User: How does this minibinder sit on its target, a bacterial TonB C-terminal domain-containing protein?

Target: MKPSESIDMKGRLTLQKRNAAGELVEQVAADNSIMLSGRELVARMFIHKAIDPPIDPISYVAVGTGTTAVDPANTQLQTELFRKPINTIDPTQHVTTTSDKKIKLTISAELDFNEANGALTEAGLFNAANAGVMYNRVVFDPINKSTDFKLTLIWEIVF

Starting binder: SKQREEAALIIIEHLAKRIRDARKEYGETEDFQEFKAKVMMKISAVMFLFGHPPSEEELEKLTN

In silico complex, binder last:
């Protein structure tokens, strides 16, 4: 008998569209795989940990209108429209154990009525307000964002 | 921030415990080493997300 561990870190993005009354009017979800950036980080840690500068943490969600399929070589969104700082991560609320004894991290951000309006089709997690390193990219069926709605992005990562 | 560091540590401790438990149950087999490598990649992903790279010594202590 031998131990078993999945190599996948499952990601799921949920986009929730709410009107001014706070009612949920539309929801889109997409599953994704984690980009290769995490594997590159492992290599750097083994070779030059003591001399490398600190790595900036993931701090932003970006959304865009590009529709090209996710490619492991992606380093940016196809057509980036807007970036928003992610909400504060509270370990008591946003780090939870799943029923199959895995651990889940929840990251979120909210796009206000006047932010990121357009036919959104892609999103990514970044470590900077501009450029930076992309952790992952997900492509989803269009969700039309307008000034009549707020959009909440909820990103769940299961380890 | 302090809360982000705490969140990272909770996830890393959960993952490190998988390695410690598997070592105790299965020993230092090739299958265990493959299992450990997969979990270590997940620990590295957490460190990338939170910008918190541990030393090689810290990783050894957490996973033994």
């Amino acid at each position: 008998m031998k131990p078993s561990e999945s190599i996948d870190m499952k990601g799921r993005l949920t986009l929730q569209k709410r009107n001014a009354a706070g009612e949920l009017v539309e929801q889109v979800a997409a599953d994704n795989s984690i980009m290769l950036s995490g594997r590159e980080l492992v290599a750097r840690m083994f070779i030059h940990k003591a001399i490398d500068p600190p790595i900036d943490p993931i701090s932003y969600v970006a959304v865009g209108t590009g529709t090209t399929a996710v490619d492991p070589a992606n380093t940016q969104l196809q057509t980036e429209l807007f970036r928003k700082p992610i909400n504060t991560i509270d370990p008591t609320q946003h780090v939870t154990t799943t029923s199959d004894k895995k651990i889940k991290l929840t990251i979120s951000a909210e796009l206000d009525f006047n932010e990121a309006n357009g036919a959104l089709t892609e999103a990514g997690l970044f470590n900077a307000a501009n450029a930076g390193v992309m952790y992952n990219r997900v492509v989803f069926d269009p969700i039309n964002k307008s000034t009549d709605f707020k959009l909440t992005l909820i990103w769940e990562i299961v380890f | 921030s302090k809360q982000r560091e705490e969140a990272a540590l909770i996830i890393i401790e959960h993952l490190a415990k998988r390695i410690r438990d598997a070592r105790k149950e299965y020993g230092e087999t090739e299958d265990f080493q493959e299992f450990k490598a997969k979990v270590m990649m997940k620990i590295s992903a957490v460190m990338f997300l939170f910008g918190h790279p541990p030393s090689e010594e810290e990783l050894e202590k957490l996973t033994n």

Model: Its first helix lies along target Pro91, Val95 and Ile103. Its second runs from the target's N-terminal loop to a hydrophobic patch around Met45, Ile58 and Tyr135. All structures and binding effects here are model predictions, untested by experiment. Each mutant is compared with the template, the best binder so far.

User: What does p.Gln3Asn/p.Met47Gln/p.Phe48Leu/p.Leu49Met do?

Model: These positions respectively touch target Pro91, Met45, the Leu41/Ile55/Val133/Tyr135 patch, and Ile58 with Tyr135. Predicted affinity is about unchanged, so the template stays. Most contacts persist, although the smaller Leu48 loses target Val133 and Tyr135.

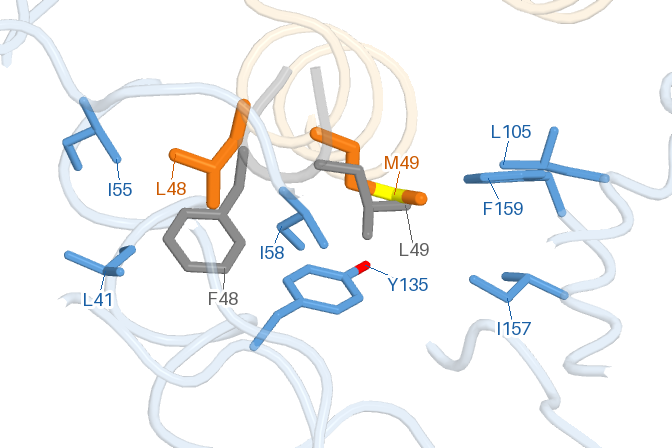
p.Phe48Leu/p.Leu49Met near target Leu41, Ile58 and Tyr135, with old side chains gray, new ones orange and target residues blue. These views use one predicted model apiece and draw its polar contacts as dashes; the text goes by what most predictions agree on, which may be fewer bonds.

User: And p.Pro53Phe?

Model: This loop proline rests against target Met45. The modelled interaction gets stronger, making this the template. Phe53 only grazes target Ile55, while binder Met41 gains target Val42. These contacts leave the gain largely unexplained.

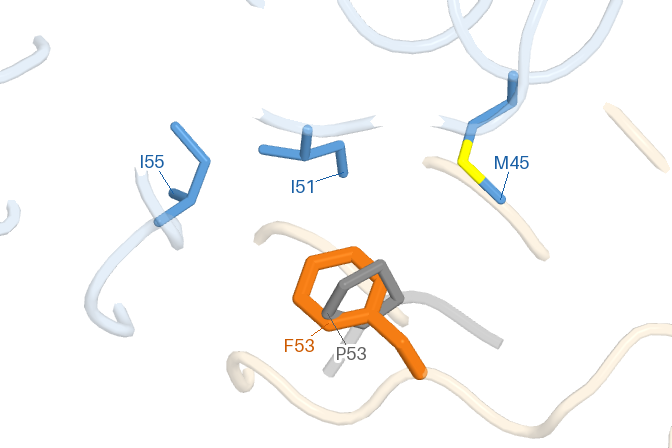
p.Pro53Phe near target Met45, Ile51 and Ile55.

User: What about p.Tyr26Phe/p.Ser44Asn/p.Phe48Leu/p.Leu49Met?

Model: Tyr26 touches target Lys2 and Pro3, and Ser44 target Met45. Phe48 meets target Leu41, Met45 and Ile55, and Leu49 target Ile58, Tyr135 and Phe159. Predicted affinity is higher, and all four carry forward. Phe26 adds target Met1, Asn44 hydrogen-bonds to the target's Met45 backbone, and Leu48's backbone bonds to target Tyr135. The new bonds may contribute, but no mutation is isolated.

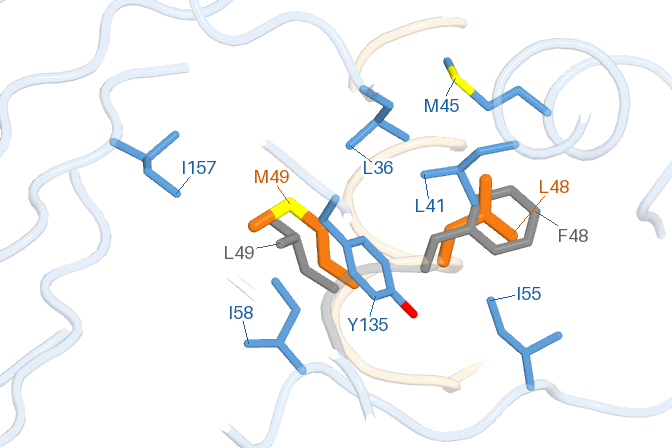
p.Phe48Leu/p.Leu49Met near target Met45, Ile58 and Tyr135.

User: How does p.Ala45Phe/p.Leu48Glu fare?

Model: Ala45 contacts target Met9 and Leu36, and Leu48 target Arg44, Met45, Ile55 and Tyr135. The modelled interaction holds about level, and the template stays. Phe45 reaches more hydrophobic surface and Glu48 forms a salt bridge with target Arg39, but lost contacts with target Met45 and Tyr135 may offset this.

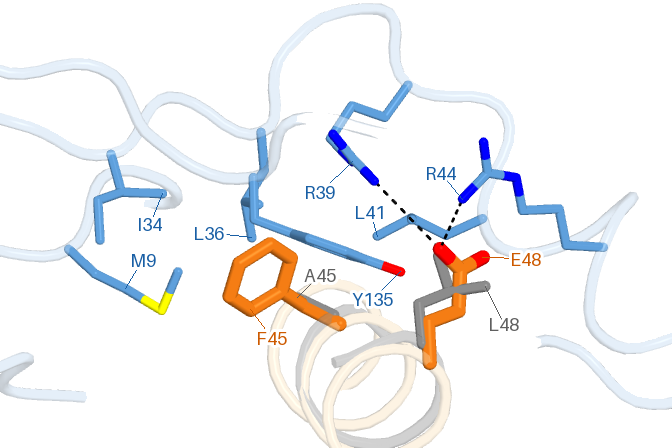
p.Ala45Phe/p.Leu48Glu near target Met9, Leu36 and Arg39.

User: And p.Glu6Asp?

Model: Glu6 lies against target Pro91. Predicted affinity hardly moves, so the mutation is dropped. Asp6 keeps the contact, suggesting that the extra length matters little.

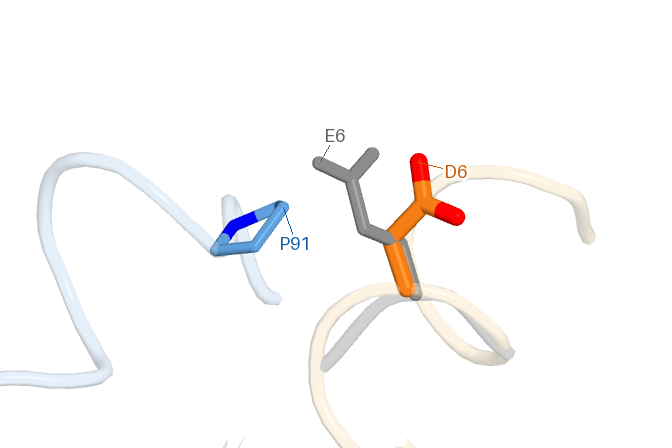
p.Glu6Asp beside target Pro91.

User: What about p.Glu56Asp?

Model: Glu56, in the third helix, has no lasting target contact. The change is expected to be neutral and is not kept. Asp56 pairs with target Lys49, but competing water may make that salt bridge worth little.

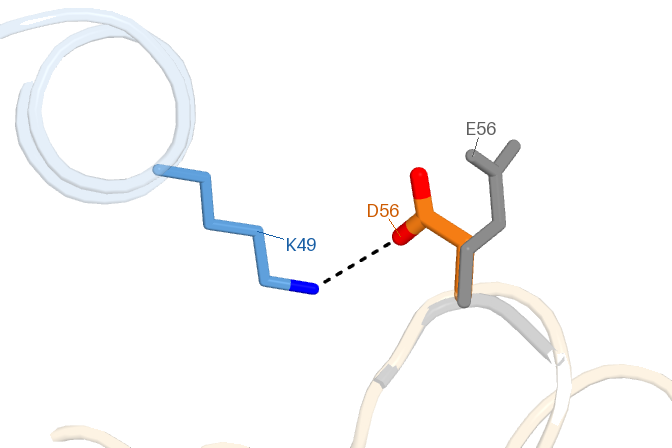
p.Glu56Asp beside target Lys49.

User: What does p.Gln3Asn/p.Phe50Leu do?

Model: Gln3 touches target Pro91, and Phe50 target Leu105. The pair is expected to help and joins the template. Both contacts survive, and Asn3 hydrogen-bonds to the target's Ile89 backbone. The shorter amide may fit well, though it lacks that bond in the earlier neutral mutant, and Leu50 could equally be responsible.

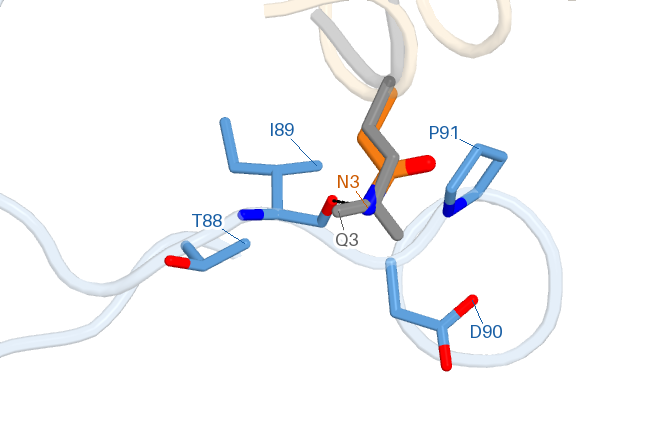
p.Gln3Asn near target Ile89 and Pro91.

User: And p.Ala7Leu/p.Phe26Val/p.Asn44Trp/p.Leu48Ile?

Model: Ala7 touches target Pro91, and Phe26 target Lys2 and Pro3. In this template, Asn44 bonds to the target's Val42 backbone, while Leu48 lies among target Leu41, Met45 and Tyr135 and pairs backbones with target Ile58. The modelled interaction gets weaker, so the template stays. Leu7 gains hydrophobic neighbours, but Val26 loses target Lys2, Trp44 lacks the hydrogen bond, and Ile48 leaves target Leu41, Met45 and Ile58. These losses plausibly outweigh the gain.

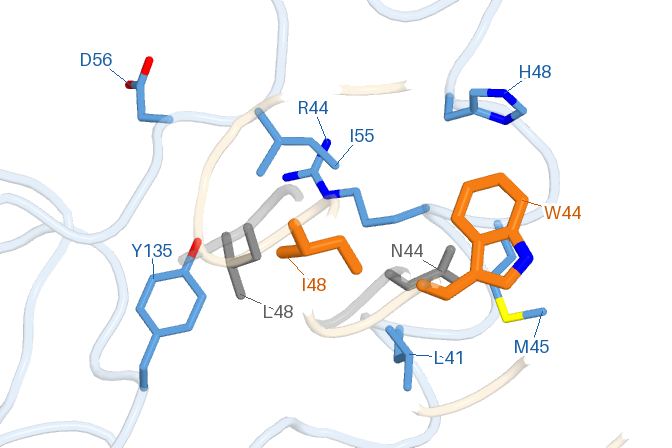
p.Asn44Trp/p.Leu48Ile near target Met45, His48 and Ile55.

User: How about p.Asn3Ile/p.Arg4Ile/p.Arg18Glu/p.Val46Tyr?

Model: Asn3, Arg4 and Arg18 bond to the target backbone at Ile89, Ile58 and Phe159 respectively. Arg18 also forms a salt bridge with target Glu5, and Val46 touches target Phe159. Predicted affinity is far lower, with no reliable placement, and the mutant is discarded. Lost hydrogen bonds, repulsion from target Glu5 or tyrosine's bulk could each contribute.

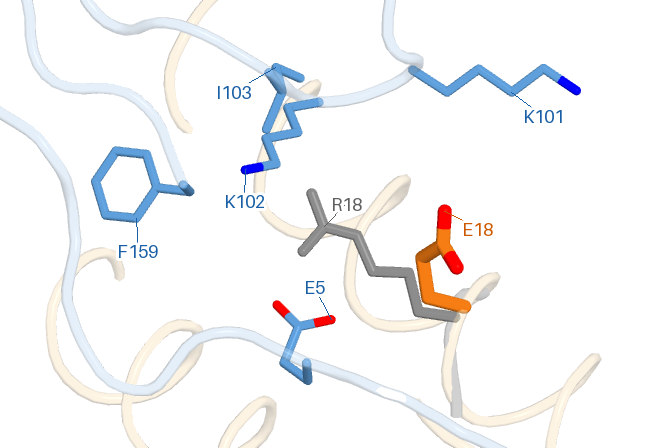
p.Arg18Glu overlaid on the template's pose, near target Glu5 and Phe159.

User: And p.Met49Ala/p.Phe53Asp?

Model: Met49 nestles among target Ile58, Tyr135 and Ile157, while Phe53 now meets target Met45 and His48. The pair is expected to hurt badly and is dropped. The binder's position becomes uncertain, perhaps because alanine leaves a cavity and aspartate puts charge against nonpolar surface.

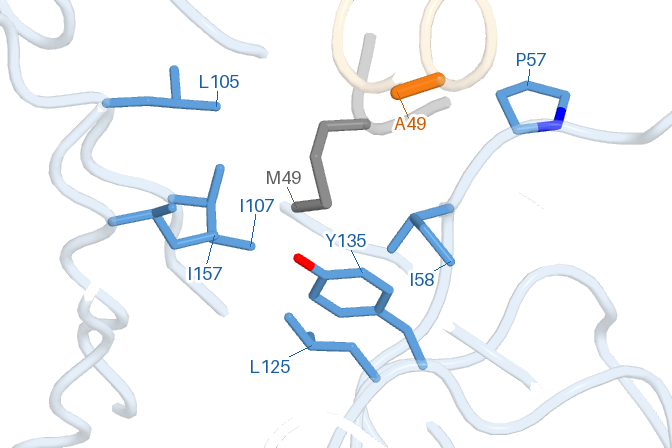
p.Met49Ala overlaid on the template's pose, near target Ile58, Tyr135 and Ile157.

User: What does p.Asn3Ser/p.Ala7Met/p.Ile10Tyr/p.Lys38Phe do?

Model: Asn3 and Ala7 touch target Pro91, and Ile10 target Val95. Lys38 lies by target Ile7 and bonds to the target's Glu5 backbone. The modelled interaction gets much weaker, and nothing is kept. No dependable complex emerges, so crowding and lost hydrogen bonds are only possible causes.

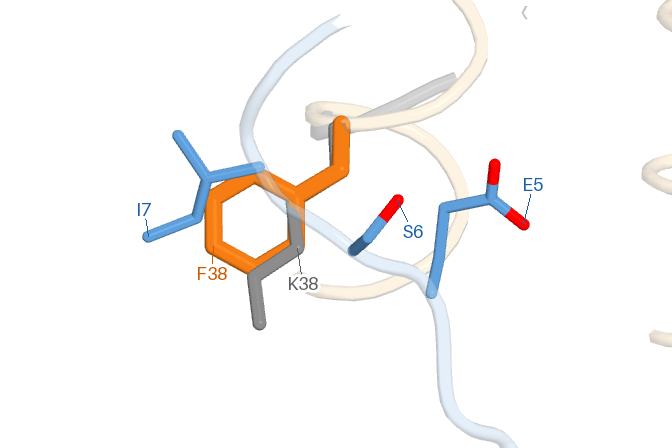
p.Lys38Phe overlaid on the template's pose, near target Glu5, Ser6 and Ile7.

User: And p.Arg18Trp?

Model: Arg18 links target Glu5 and the Phe159 backbone. Predicted affinity is much lower, with no convincing pose, so arginine stays. This lone change suggests the site needs a long, positive hydrogen-bond donor, which a bulky neutral ring cannot replace.

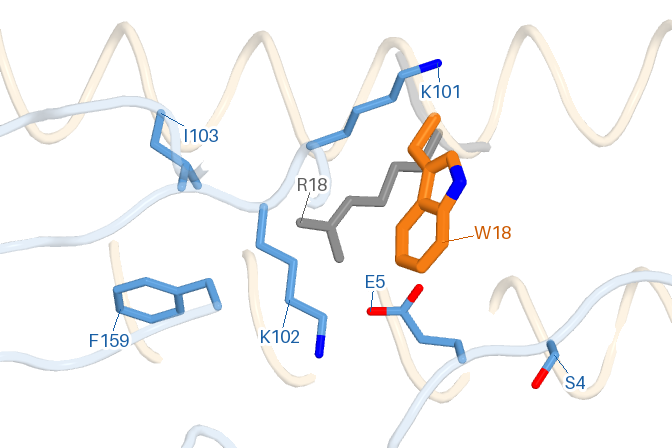
p.Arg18Trp overlaid on the template's pose, near target Glu5 and Phe159.

User: What about p.Ile11Tyr/p.Arg18Asn?

Model: Ile11 sits among target Val95, Ile103, Leu105 and Phe159, and Arg18 pairs with target Glu5. Together the changes are expected to hurt greatly and are discarded. The model cannot place the binder with confidence. Losing arginine may suffice, although tyrosine could also crowd the pocket.

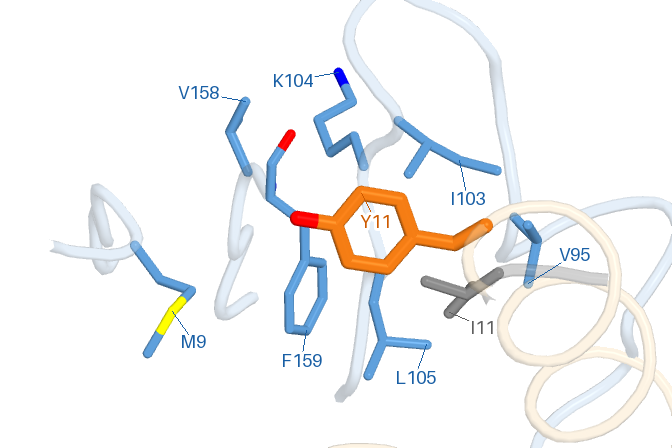
p.Ile11Tyr overlaid on the template's pose, near target Val95, Ile103 and Leu105.

User: And p.Met40Ala?

Model: Met40 touches target Phe46. The modelled interaction is much the same, leaving the template in place. Alanine still reaches that ring, so the long side chain seems dispensable.

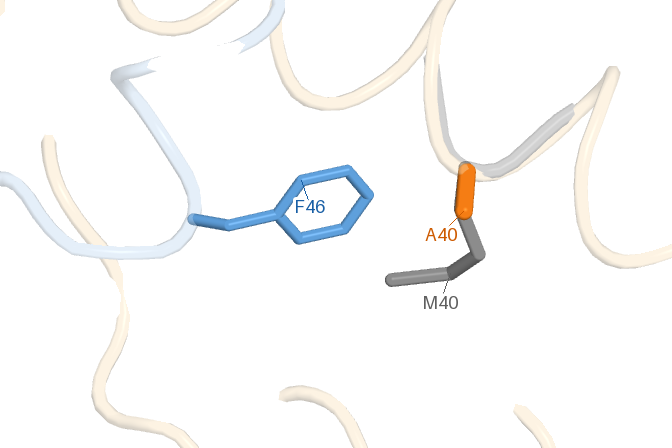
p.Met40Ala beside target Phe46.

User: How does p.His14Gln/p.Leu48Glu fare?

Model: His14 bonds to the target's Lys101 backbone and touches target Lys102 and Ile103, while Leu48 occupies the patch around target Met45. Predicted affinity is far lower, the pose is unresolved, and neither mutation stays. Glu48 is tolerated earlier, which casts suspicion on Gln14, but that mutant has Phe45 and a different template.

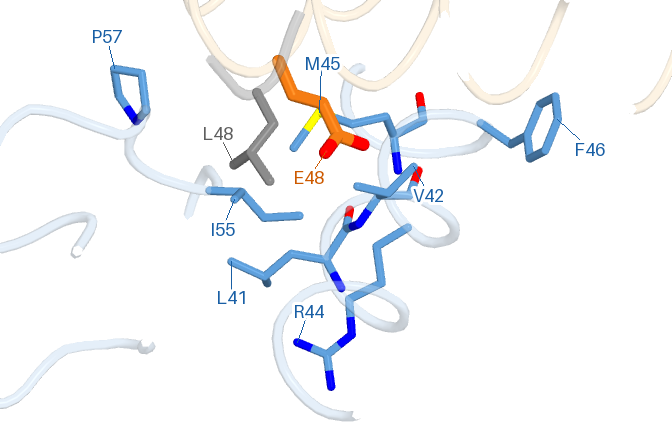
p.Leu48Glu overlaid on the template's pose, near target Leu41, Arg44 and Met45.

User: And p.Asn3Ala/p.Ile11Met?

Model: Asn3 bonds to target Ile89 beside Pro91, and Ile11 fills the pocket by target Leu105. The modelled interaction gets far weaker, so the template stays. Ala3 loses the bond and only skims the target, while Met11 keeps isoleucine's neighbours. The missing bond may matter, as may methionine's greater flexibility.

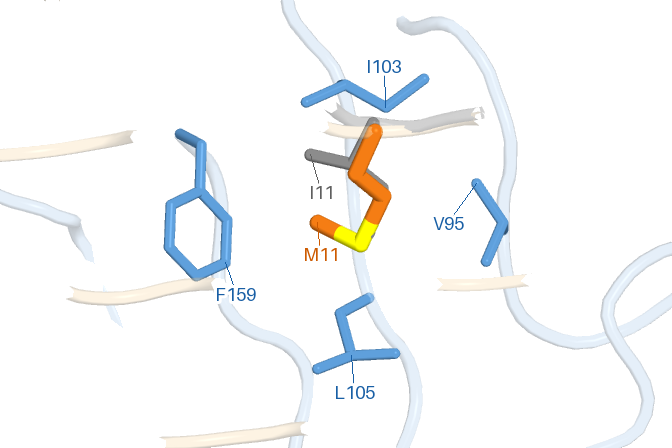
p.Ile11Met among target Val95, Ile103, Leu105 and Phe159.

User: What about p.Val39Lys/p.Gly51Val?

Model: Val39 touches target Glu5, and Gly51, in a loop, brushes target Pro57. The pair is expected to hurt severely and is dropped. Val51 still only brushes the proline, Lys39 finds no stable partner, and the binder shifts, pulling Arg18 from target Glu5 and Phe159. Valine may strain a turn that suits glycine, though neither mutation is isolated.

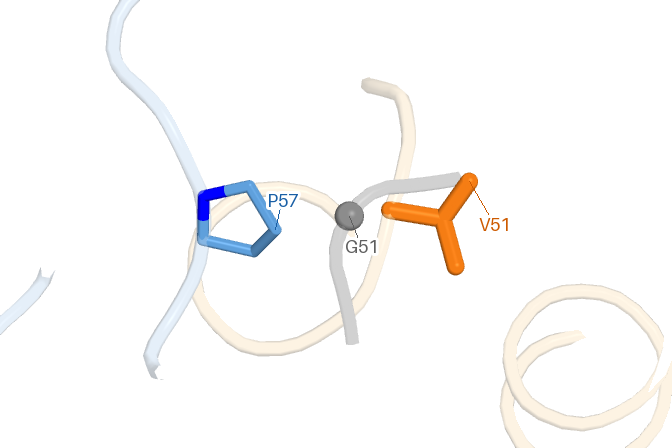
p.Gly51Val beside target Pro57.

User: Which design is best overall?

Model: The template carrying p.Gln3Asn/p.Tyr26Phe/p.Ser44Asn/p.Phe48Leu/p.Leu49Met/p.Phe50Leu/p.Pro53Phe has a confidently modelled interface and far higher predicted affinity than the start.

Final binder: SKNREEAALIIIEHLAKRIRDARKEFGETEDFQEFKAKVMMKINAVMLMLGHFPSEEELEKLTN

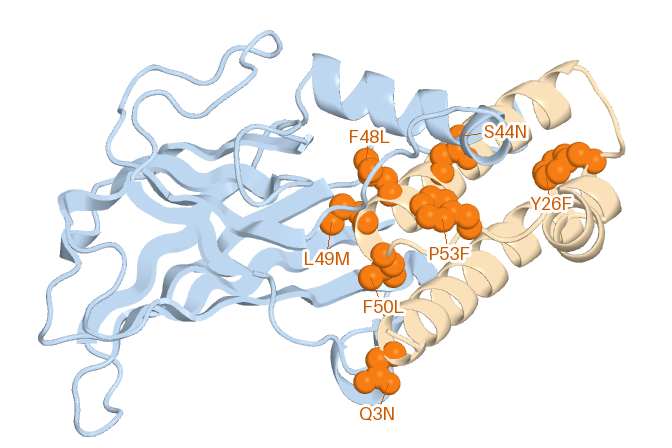
The final complex, with the target pale blue, the binder pale orange and side chains differing from the start as orange spheres.

User: What does this target want from a binder?

Model: The predictions favor hydrophobic side chains flanked by polar anchors. Binder Arg18, facing target Glu5 and Phe159, has the clearest support. Ile11 fills the pocket by target Leu105, Leu48 and Met49 cover target Ile58 and Tyr135, and Phe53 lies by target Met45. Binder Asn3, Arg4, His14, Lys38, Lys42 and Asn44 donate hydrogen bonds to the target backbone. Apart from Arg18 and Phe53, these preferences rest on contacts or combined mutations.

Binder positions 6, 40 and 56 tolerate the smaller residues tried, and an added salt bridge brings no clear predicted gain. The predictions argue against replacing Arg18 and, less certainly, against removing the other hydrogen-bond donors, stripping hydrophobic bulk from positions 49 and 53 together, or changing Val39 and Gly51 together.